The target is a PrtN family pyocin activator from Pseudomonas.

Target sequence: MSETLDQLRQEWPTAHPTLAAVRERYFSHLGSDRALIRRINSGTIPLKFHRTGGTRQGTAFVYLRDLAEYLDSIQKQAA

Starting nanobody, numbered sequentially along the chain: QVQLVESGGGLVQAGGSLRLSCAVSGRTSSLLAMGWFRQAPGKEREFVAGINLIGGKTYVADSAKGRFTISRDNAKNSVYLQMDSLKPEDTALYYCAATTRLIPKFSDLESSANYWGQGTQVTVSS

A model of the two together, with the target as the first chain:
Amino acid sequence: MSETLDQLRQEWPTAHPTLAAVRERYFSHLGSDRALIRRINSGTIPLKFHRTGGTRQGTAFVYLRDLAEYLDSIQKQAA
Amino acid sequence: QVQLVESGGGLVQAGGSLRLSCAVSGRTSSLLAMGWFRQAPGKEREFVAGINLIGGKTYVADSAKGRFTISRDNAKNSVYLQMDSLKPEDTALYYCAATTRLIPKFSDLESSANYWGQGTQVTVSS
Repeated sequence: MSETLDQLRQEWPTAHPTLAAVRERYFSHLGSDRALIRRINSGTIPLKFHRTGGTRQGTAFVYLRDLAEYLDSIQKQAA
Repeated sequence: QVQLVESGGGLVQAGGSLRLSCAVSGRTSSLLAMGWFRQAPGKEREFVAGINLIGGKTYVADSAKGRFTISRDNAKNSVYLQMDSLKPEDTALYYCAATTRLIPKFSDLESSANYWGQGTQVTVSS
């Protein structure tokens, strides 16, 4: 956890990048932010996101600590 | 927009060591995982070792466990395969591969790889 989070803190200029920036970096196979959000909402991608102002009109963003937790949860050794 | 160049192969006697390098150039920040594969004459290409570039987790295939080590040097944009206690059956063309996608396990690396190197020959004589 701390190693992944430490690396993310070195790579990102903010503790809460936009969901759009996170998609571009880690989910580039998804063609839109809406596609990523749909998968988060369905539980397929167990990543938390938030919106500025707490409203549906706010900009979606992700805390690096939650991103690190997600990245650690999916990365496994080959069987 | 990413290029992988392997080096460090050659002829070595059984029991010897080699260190392979995979130099990465271009848009290197897009990469999420890298690994080494090998293909001996008449055999299918097989996974050797992999590394996640976020968090640094590594895995080495059972055939090489305890003998091979994968590592990275971010300052040099390079990934290495240290091969110790080499055996004639390690003789193969070794390839570096890289992906821009999150992979749940290293068995997915071959099918997910966006970039492959040209390969470097390793020959282990008895």

Every effect on binding described here is a judgment computed from a predicted structure, and neither structures nor outcomes have been measured.

The binder's Phe106, in CDR3, rests against the target's Ala78. Is the F106W variant expected to keep, gain or lose binding? It is likely to gain, and becomes the incumbent, the best design so far. Tryptophan meets the same alanine, so the contacts alone do not explain the gain, though a broader ring may cover this loop better.

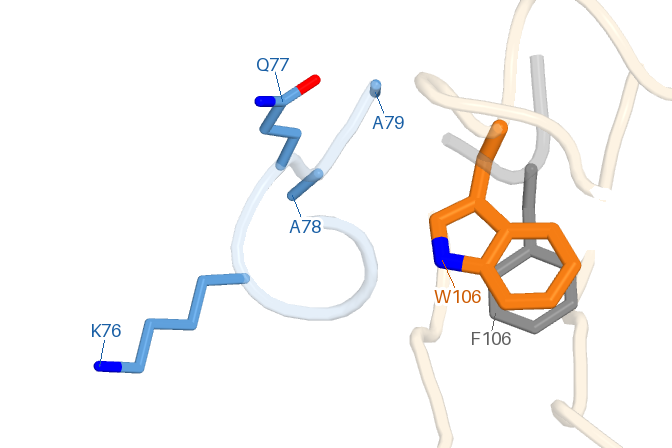
F106W beside target residues Lys76 to Ala79, with the old side chain gray, the new one orange and the target blue. Each close-up shows one of several predicted models, with close polar atoms joined by dashes; a bond that most other predictions lack is treated as absent in the text.

Also in CDR3, Arg101 lies against the target's His29. Does R101F give the target a stronger partner than the incumbent? No, a weaker one is predicted, and Arg101 stays. Phenylalanine still meets His29, while the target's Ala79 trades the binder's Tyr59 for Ser107. Here the ring finds no new partner to offset the lost charge.

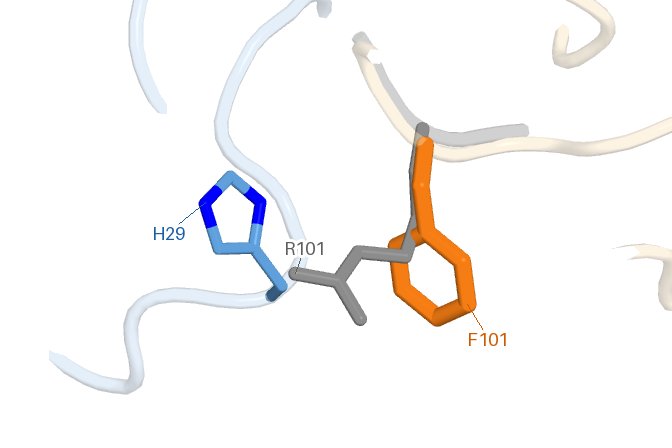
R101F beside the target's His29.

Leu31 in CDR1 grazes the target's Arg25, and the backbone of Gly55 in CDR2 hydrogen-bonds to the target's Gln7. Might L31F with G55N bind more poorly? Yes, much poorer binding is expected, and both are dropped. The complex cannot be modelled reliably, so neither replacement can be singled out.

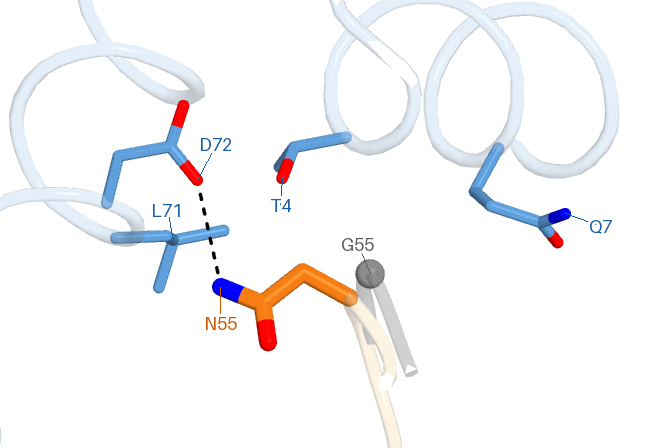
G55N with the target's Thr4, Gln7, Leu71 and Asp72.

Now G55T is paired with R101F, altering the binder residues that touch the target's Gln7 and His29. Should binding hold, rise or fall? A large rise is predicted, making this the incumbent. Thr55 lies against the target's Thr4, and Phe101 reaches both Phe27 and His29. The binder's Ile54 gains the target's Leu71, and Tyr59 moves from Ala79 to Lys76 and Gln77, while the hydrogen bonds to Gln7 disappear. Since R101F alone fared worse, threonine appears to make the difference, perhaps by reseating the binder for better packing.

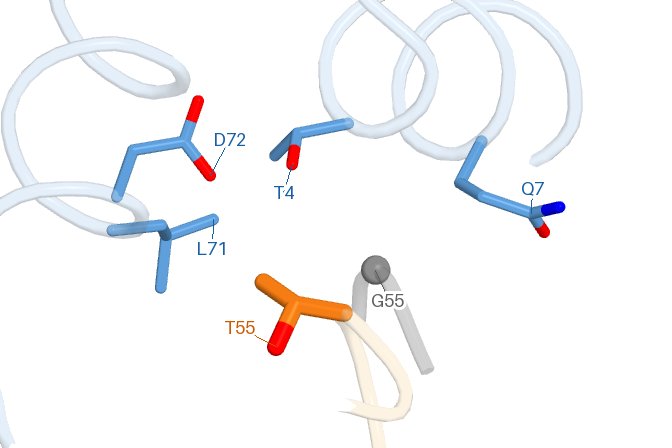
G55T with the target's Thr4, Gln7, Leu71 and Asp72.

In CDR3, Leu102 nestles among the target's Tyr26, Tyr70, Leu71 and Ile74, with a backbone bond to Tyr26, while Pro104 pairs its backbone with the target's Gln75. Would L102E with P104Q make a stronger partner? No, a far weaker one is predicted, with no dependable pose, and the incumbent stands. Burying a charge in that hydrophobic patch is probably costly, though losing the rigid proline may contribute.

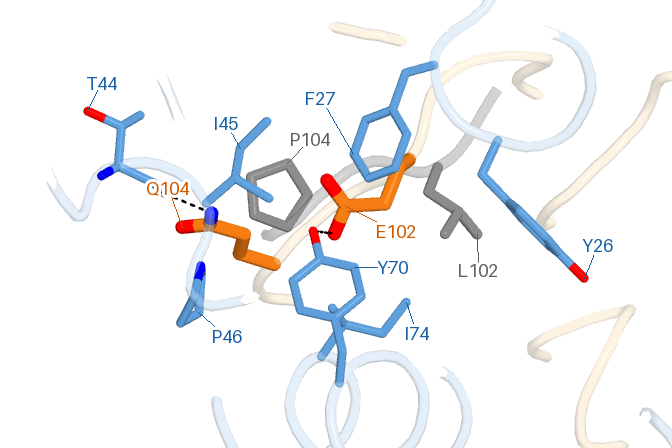
L102E and P104Q with target residues including Tyr26, Phe27, Tyr70 and Ile74.

Ser30 in CDR1 only brushes the target's Arg25. Trp106 now lies against the target's Gln75, hydrogen-bonds to its backbone, and pairs main chains with Ala78. Could S30Q with W106F weaken binding? Yes, severely in the prediction, so neither is kept. The binder's placement becomes uncertain. Phenylalanine lacks tryptophan's hydrogen-bonding NH, a plausible cause, but Gln30 cannot be cleared.

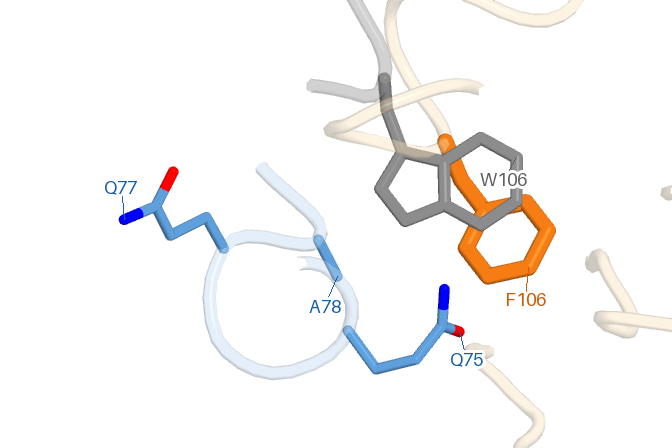
W106F with the target's Gln75, Gln77 and Ala78.

The binder's Ser29 and Ile103 make backbone hydrogen bonds to the target's Arg25 and Gln75, respectively. What is expected of S29R with I103T: a gain, a loss or no change? Likely a loss, and the pair is set aside. Both bonds survive, and contacts appear with the target's Arg25 and Gln77, but Ile54 loses the target's Leu71, and Leu102 stops packing against Tyr26 and Tyr70. Peripheral contacts seem a poor exchange for central hydrophobic ones.

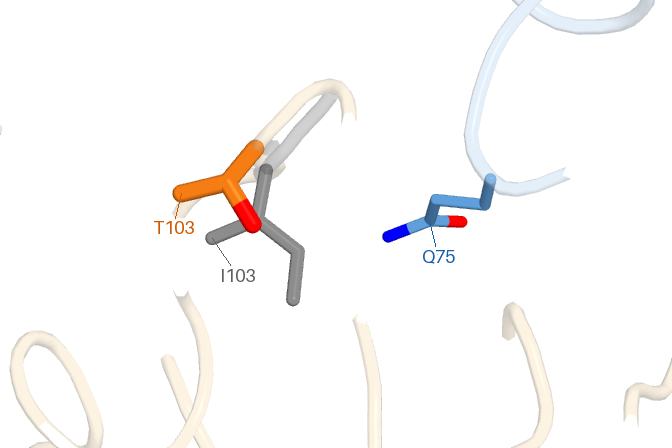
I103T beside the target's Gln75.

Phe101 touches the target's Phe27 and His29, and Lys105, also in CDR3, touches its Ala79. Does F101R with K105R offer a stronger partner? No, a much weaker one is computed, and the incumbent remains. Arg105 keeps Ala79, but Arg101 reaches only His29. The lost aromatic contact with Phe27 is the likelier cause, although the replacements are not separated.

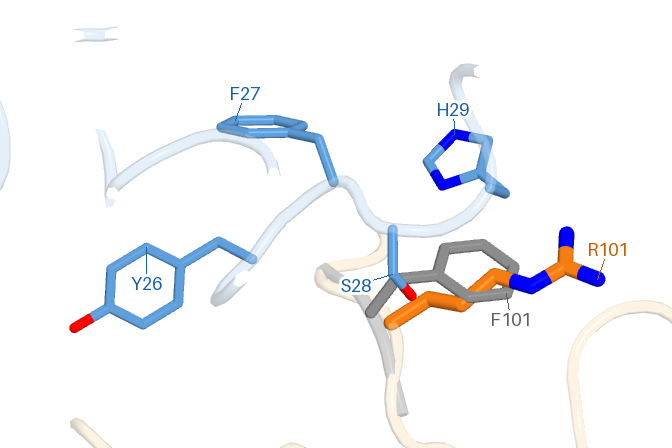
F101R with target residues Tyr26 to His29.

Leu102 fills the target's hydrophobic patch around Tyr70, and Trp106 holds its Gln75. Might L102F with W106G bind less well? Yes, far poorer binding is expected, and both are discarded. No convincing pose emerges. Phenylalanine may crowd the patch, while glycine removes an entire ring system, and either could suffice.

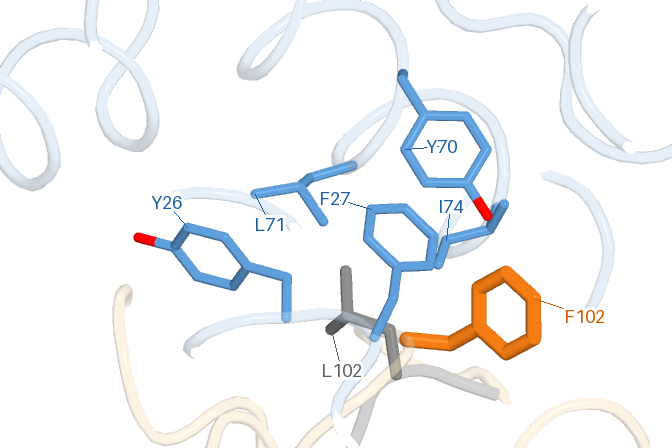
L102F with the target's Tyr26, Phe27, Tyr70, Leu71 and Ile74.

Lys57 in CDR2 forms a salt bridge with the target's Asp72. Is K57H expected to keep, gain or lose binding? It is likely to gain, and becomes the incumbent. Histidine sits against Asp72 without the salt bridge. Exposed ion pairs often contribute little, and a compact ring may cost less to hold in place than a flexible lysine.

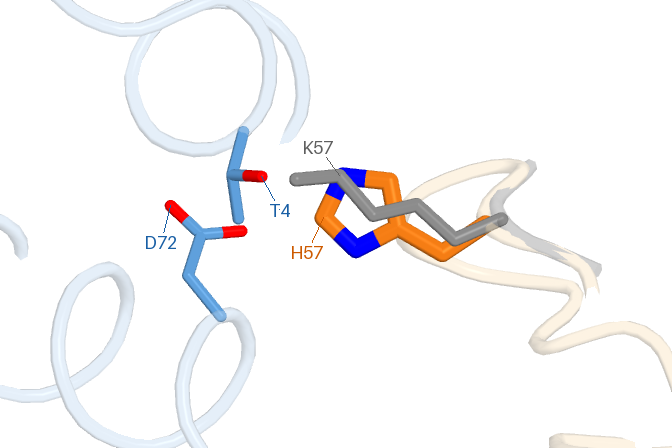
K57H with the target's Thr4 and Asp72.

Next come F101I, where the ring meets the target's Phe27 and His29, and P104L, where the backbone bonds to its Gln75. Is this a stronger partner? No, it is predicted to be far weaker and is not retained. Ile101 loses Phe27, while Leu104 keeps the backbone bond and adds the target's Tyr70 and Ile74. Those additions apparently cannot offset losing the ring, the proline or both.

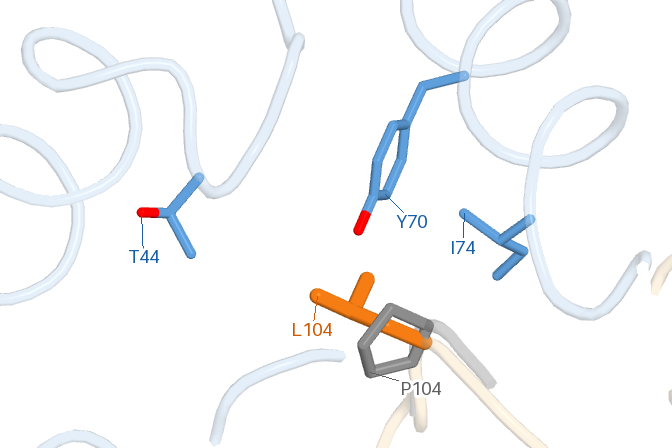
P104L with the target's Thr44, Tyr70 and Ile74.

Would P104L alone, replacing the proline bonded to the target's Gln75, make binding poorer? Yes, a large drop is expected, so proline stays. Leucine keeps that bond and touches the target's Ile74, but Leu102 loses its backbone bond to Tyr26, and Tyr59 loses the target's Lys76 and Gln77. Proline probably holds CDR3 in a shape that lets other residues engage.

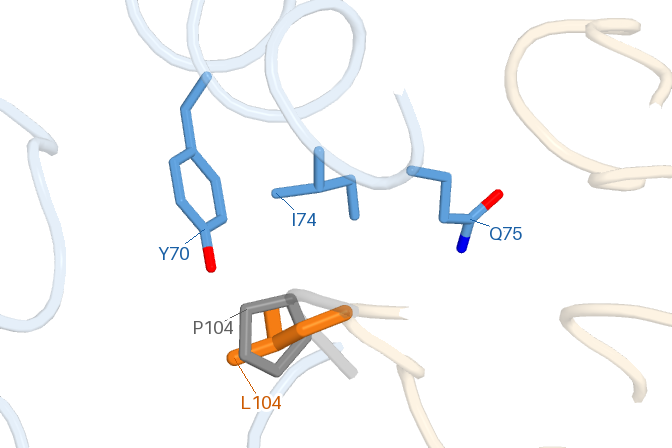
P104L with the target's Tyr70, Ile74 and Gln75.

Ile54 in CDR2 presses against the target's Tyr26 and Leu71. Should I54N preserve, improve or reduce binding? A steep reduction is likely, and isoleucine is retained. The variant has no well-defined pose. Asparagine is of similar size but polar, which suggests that this spot needs a hydrophobic side chain.

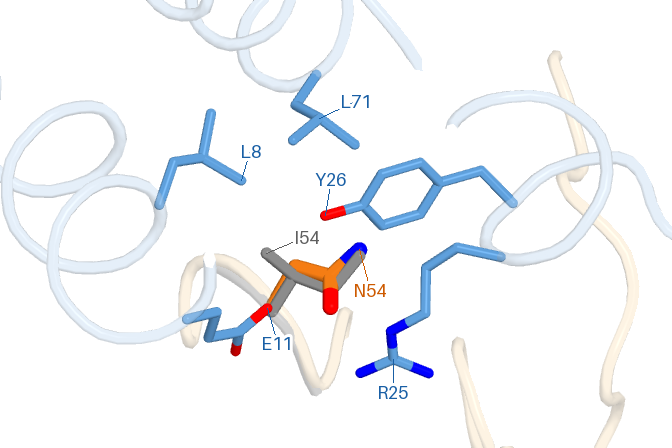
I54N, laid onto the earlier design's pose, with target residues including Leu8, Tyr26 and Leu71.

Phe101 spans the target's Phe27 and His29, while Ser107 in CDR3 hydrogen-bonds to the backbone of its Ala78. Does F101L with S107T make a stronger partner? No, a far weaker one is predicted, leaving the incumbent in place. Thr107 keeps its bonds and adds packing with the target's Ala78 and Ala79, but Leu101 misses Phe27. Arginine and isoleucine missed it too, which points to the ring, although each came with another replacement.

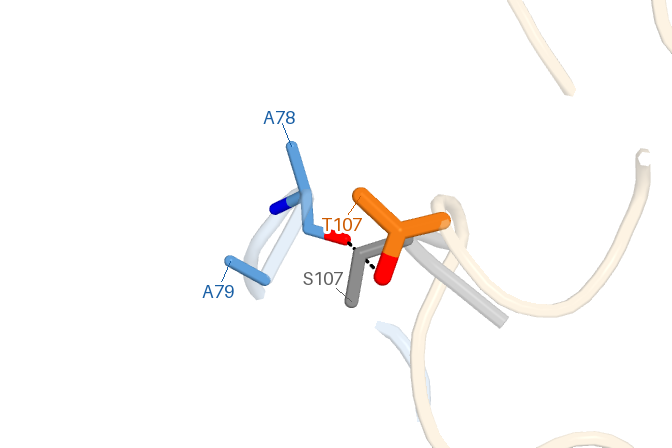
S107T with the target's Ala78 and Ala79.

Leu102 currently contacts the target's Tyr26, Phe27, Tyr70, Leu71 and Ile74, and Lys105 contacts its Ala79. Might L102V with K105R bind more poorly? No, it should bind better, and both enter the incumbent. Val102 keeps the backbone bond and packs against Tyr26, Tyr70 and Leu71, while Arg105 merely skims the target's Gln75 and Gln77. Fewer contacts do not explain a gain. Valine may suit an extended backbone, but the credit cannot be divided.

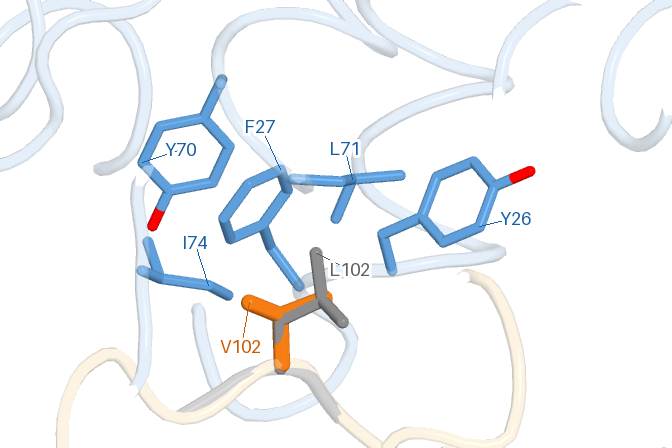
L102V with the target's Tyr26, Phe27, Tyr70, Leu71 and Ile74.

Tyr59 in CDR2 lies along the target's Gln77 and Ala78. Is Y59F expected to keep, gain or lose binding? It is likely to keep about the same, so the incumbent is unchanged. Phenylalanine retains both contacts and adds the target's Lys76, suggesting that the hydroxyl matters little.

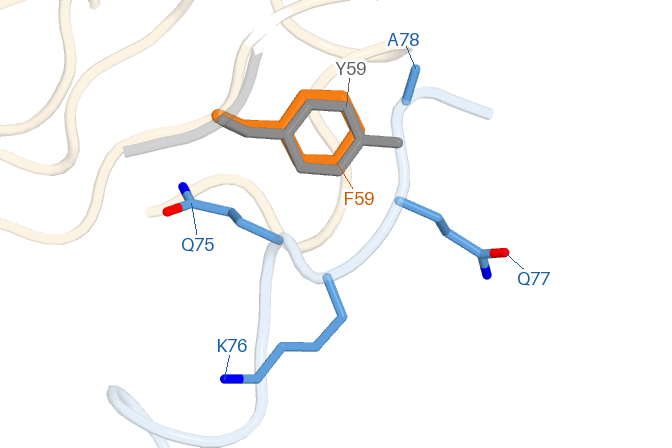
Y59F with target residues Gln75 to Ala78.

Thr100 in CDR3 lightly touches the target's Arg25 and Ser28, while Val102 sits in the hydrophobic patch with its backbone bonded to the target's Tyr26. Would T100K with V102P be a stronger partner? No, a much weaker one is predicted, and neither is adopted. The modelled pose is unreliable. Proline has no backbone NH to donate, and lysine brings positive charge near Arg25, so either may be responsible.

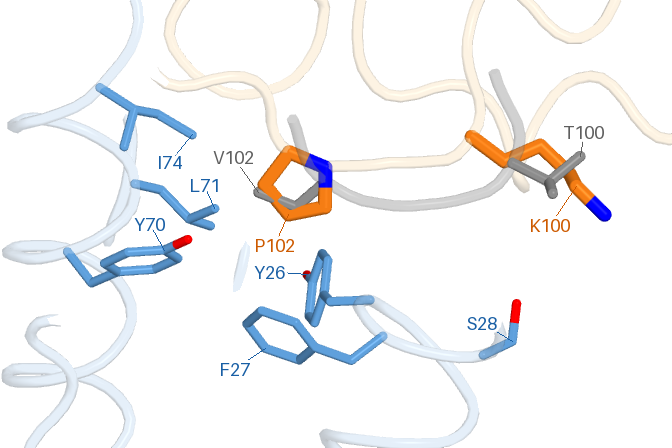
V102P and T100K with target residues including Tyr26, Ser28, Tyr70 and Leu71.

Trp106 rests on the target's Gln75 and hydrogen-bonds to its backbone. Might W106F by itself bind more poorly? Yes, much poorer binding is expected, and tryptophan stays. Phenylalanine keeps the packing but loses the hydrogen bond, which suggests that the indole NH is important in this pose.

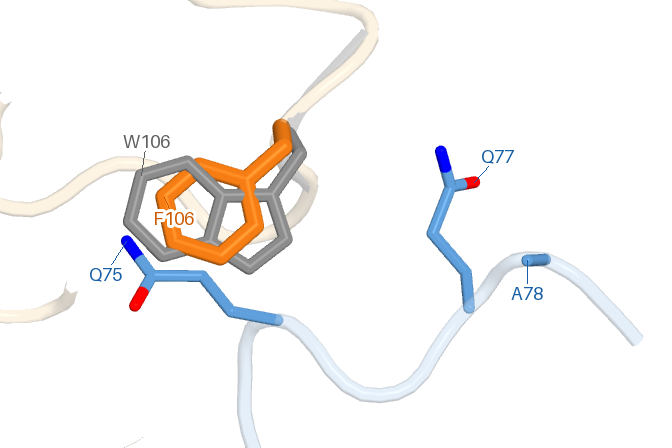
W106F with the target's Gln75, Gln77 and Ala78.

The best design overall carries G55T, K57H, R101F, L102V, K105R and F106W. It has a confidently modelled interface and is predicted to bind far better than the starting nanobody.

Final sequence: QVQLVESGGGLVQAGGSLRLSCAVSGRTSSLLAMGWFRQAPGKEREFVAGINLITGHTYVADSAKGRFTISRDNAKNSVYLQMDSLKPEDTALYYCAATTFVIPRWSDLESSANYWGQGTQVTVSS

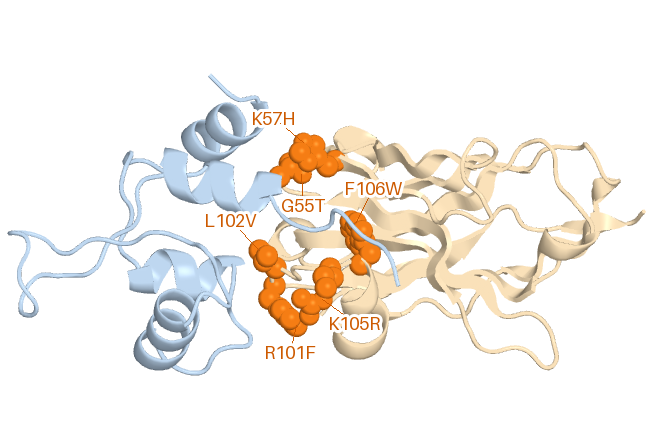
The final complex, with the target pale blue, the binder pale orange and the side chains that differ from the start as orange spheres.

The predictions favor a binder that covers the target's Tyr26, Tyr70 and Leu71 with aliphatic side chains: isoleucine at binder position 54, and valine or leucine at 102. They favor threonine at 55 against the target's Thr4 and, alongside it, phenylalanine at 101 reaching Phe27 and His29. Histidine is preferred to lysine at 57, beside the target's Asp72. The target's Gln75 is best held through backbone bonds from binder positions 103 and 104, with proline at 104, and by tryptophan at 106. Either tyrosine or phenylalanine serves at 59.

The predictions argue against a polar residue at 54, leucine at 104 and phenylalanine at 106. Less certainly, since these came in pairs, they disfavor a charge, a ring or proline at 102, and giving up the aromatic at 101 once Thr55 is present. Extra contacts are not favored when they come at the expense of the hydrophobic center or the shape of CDR3.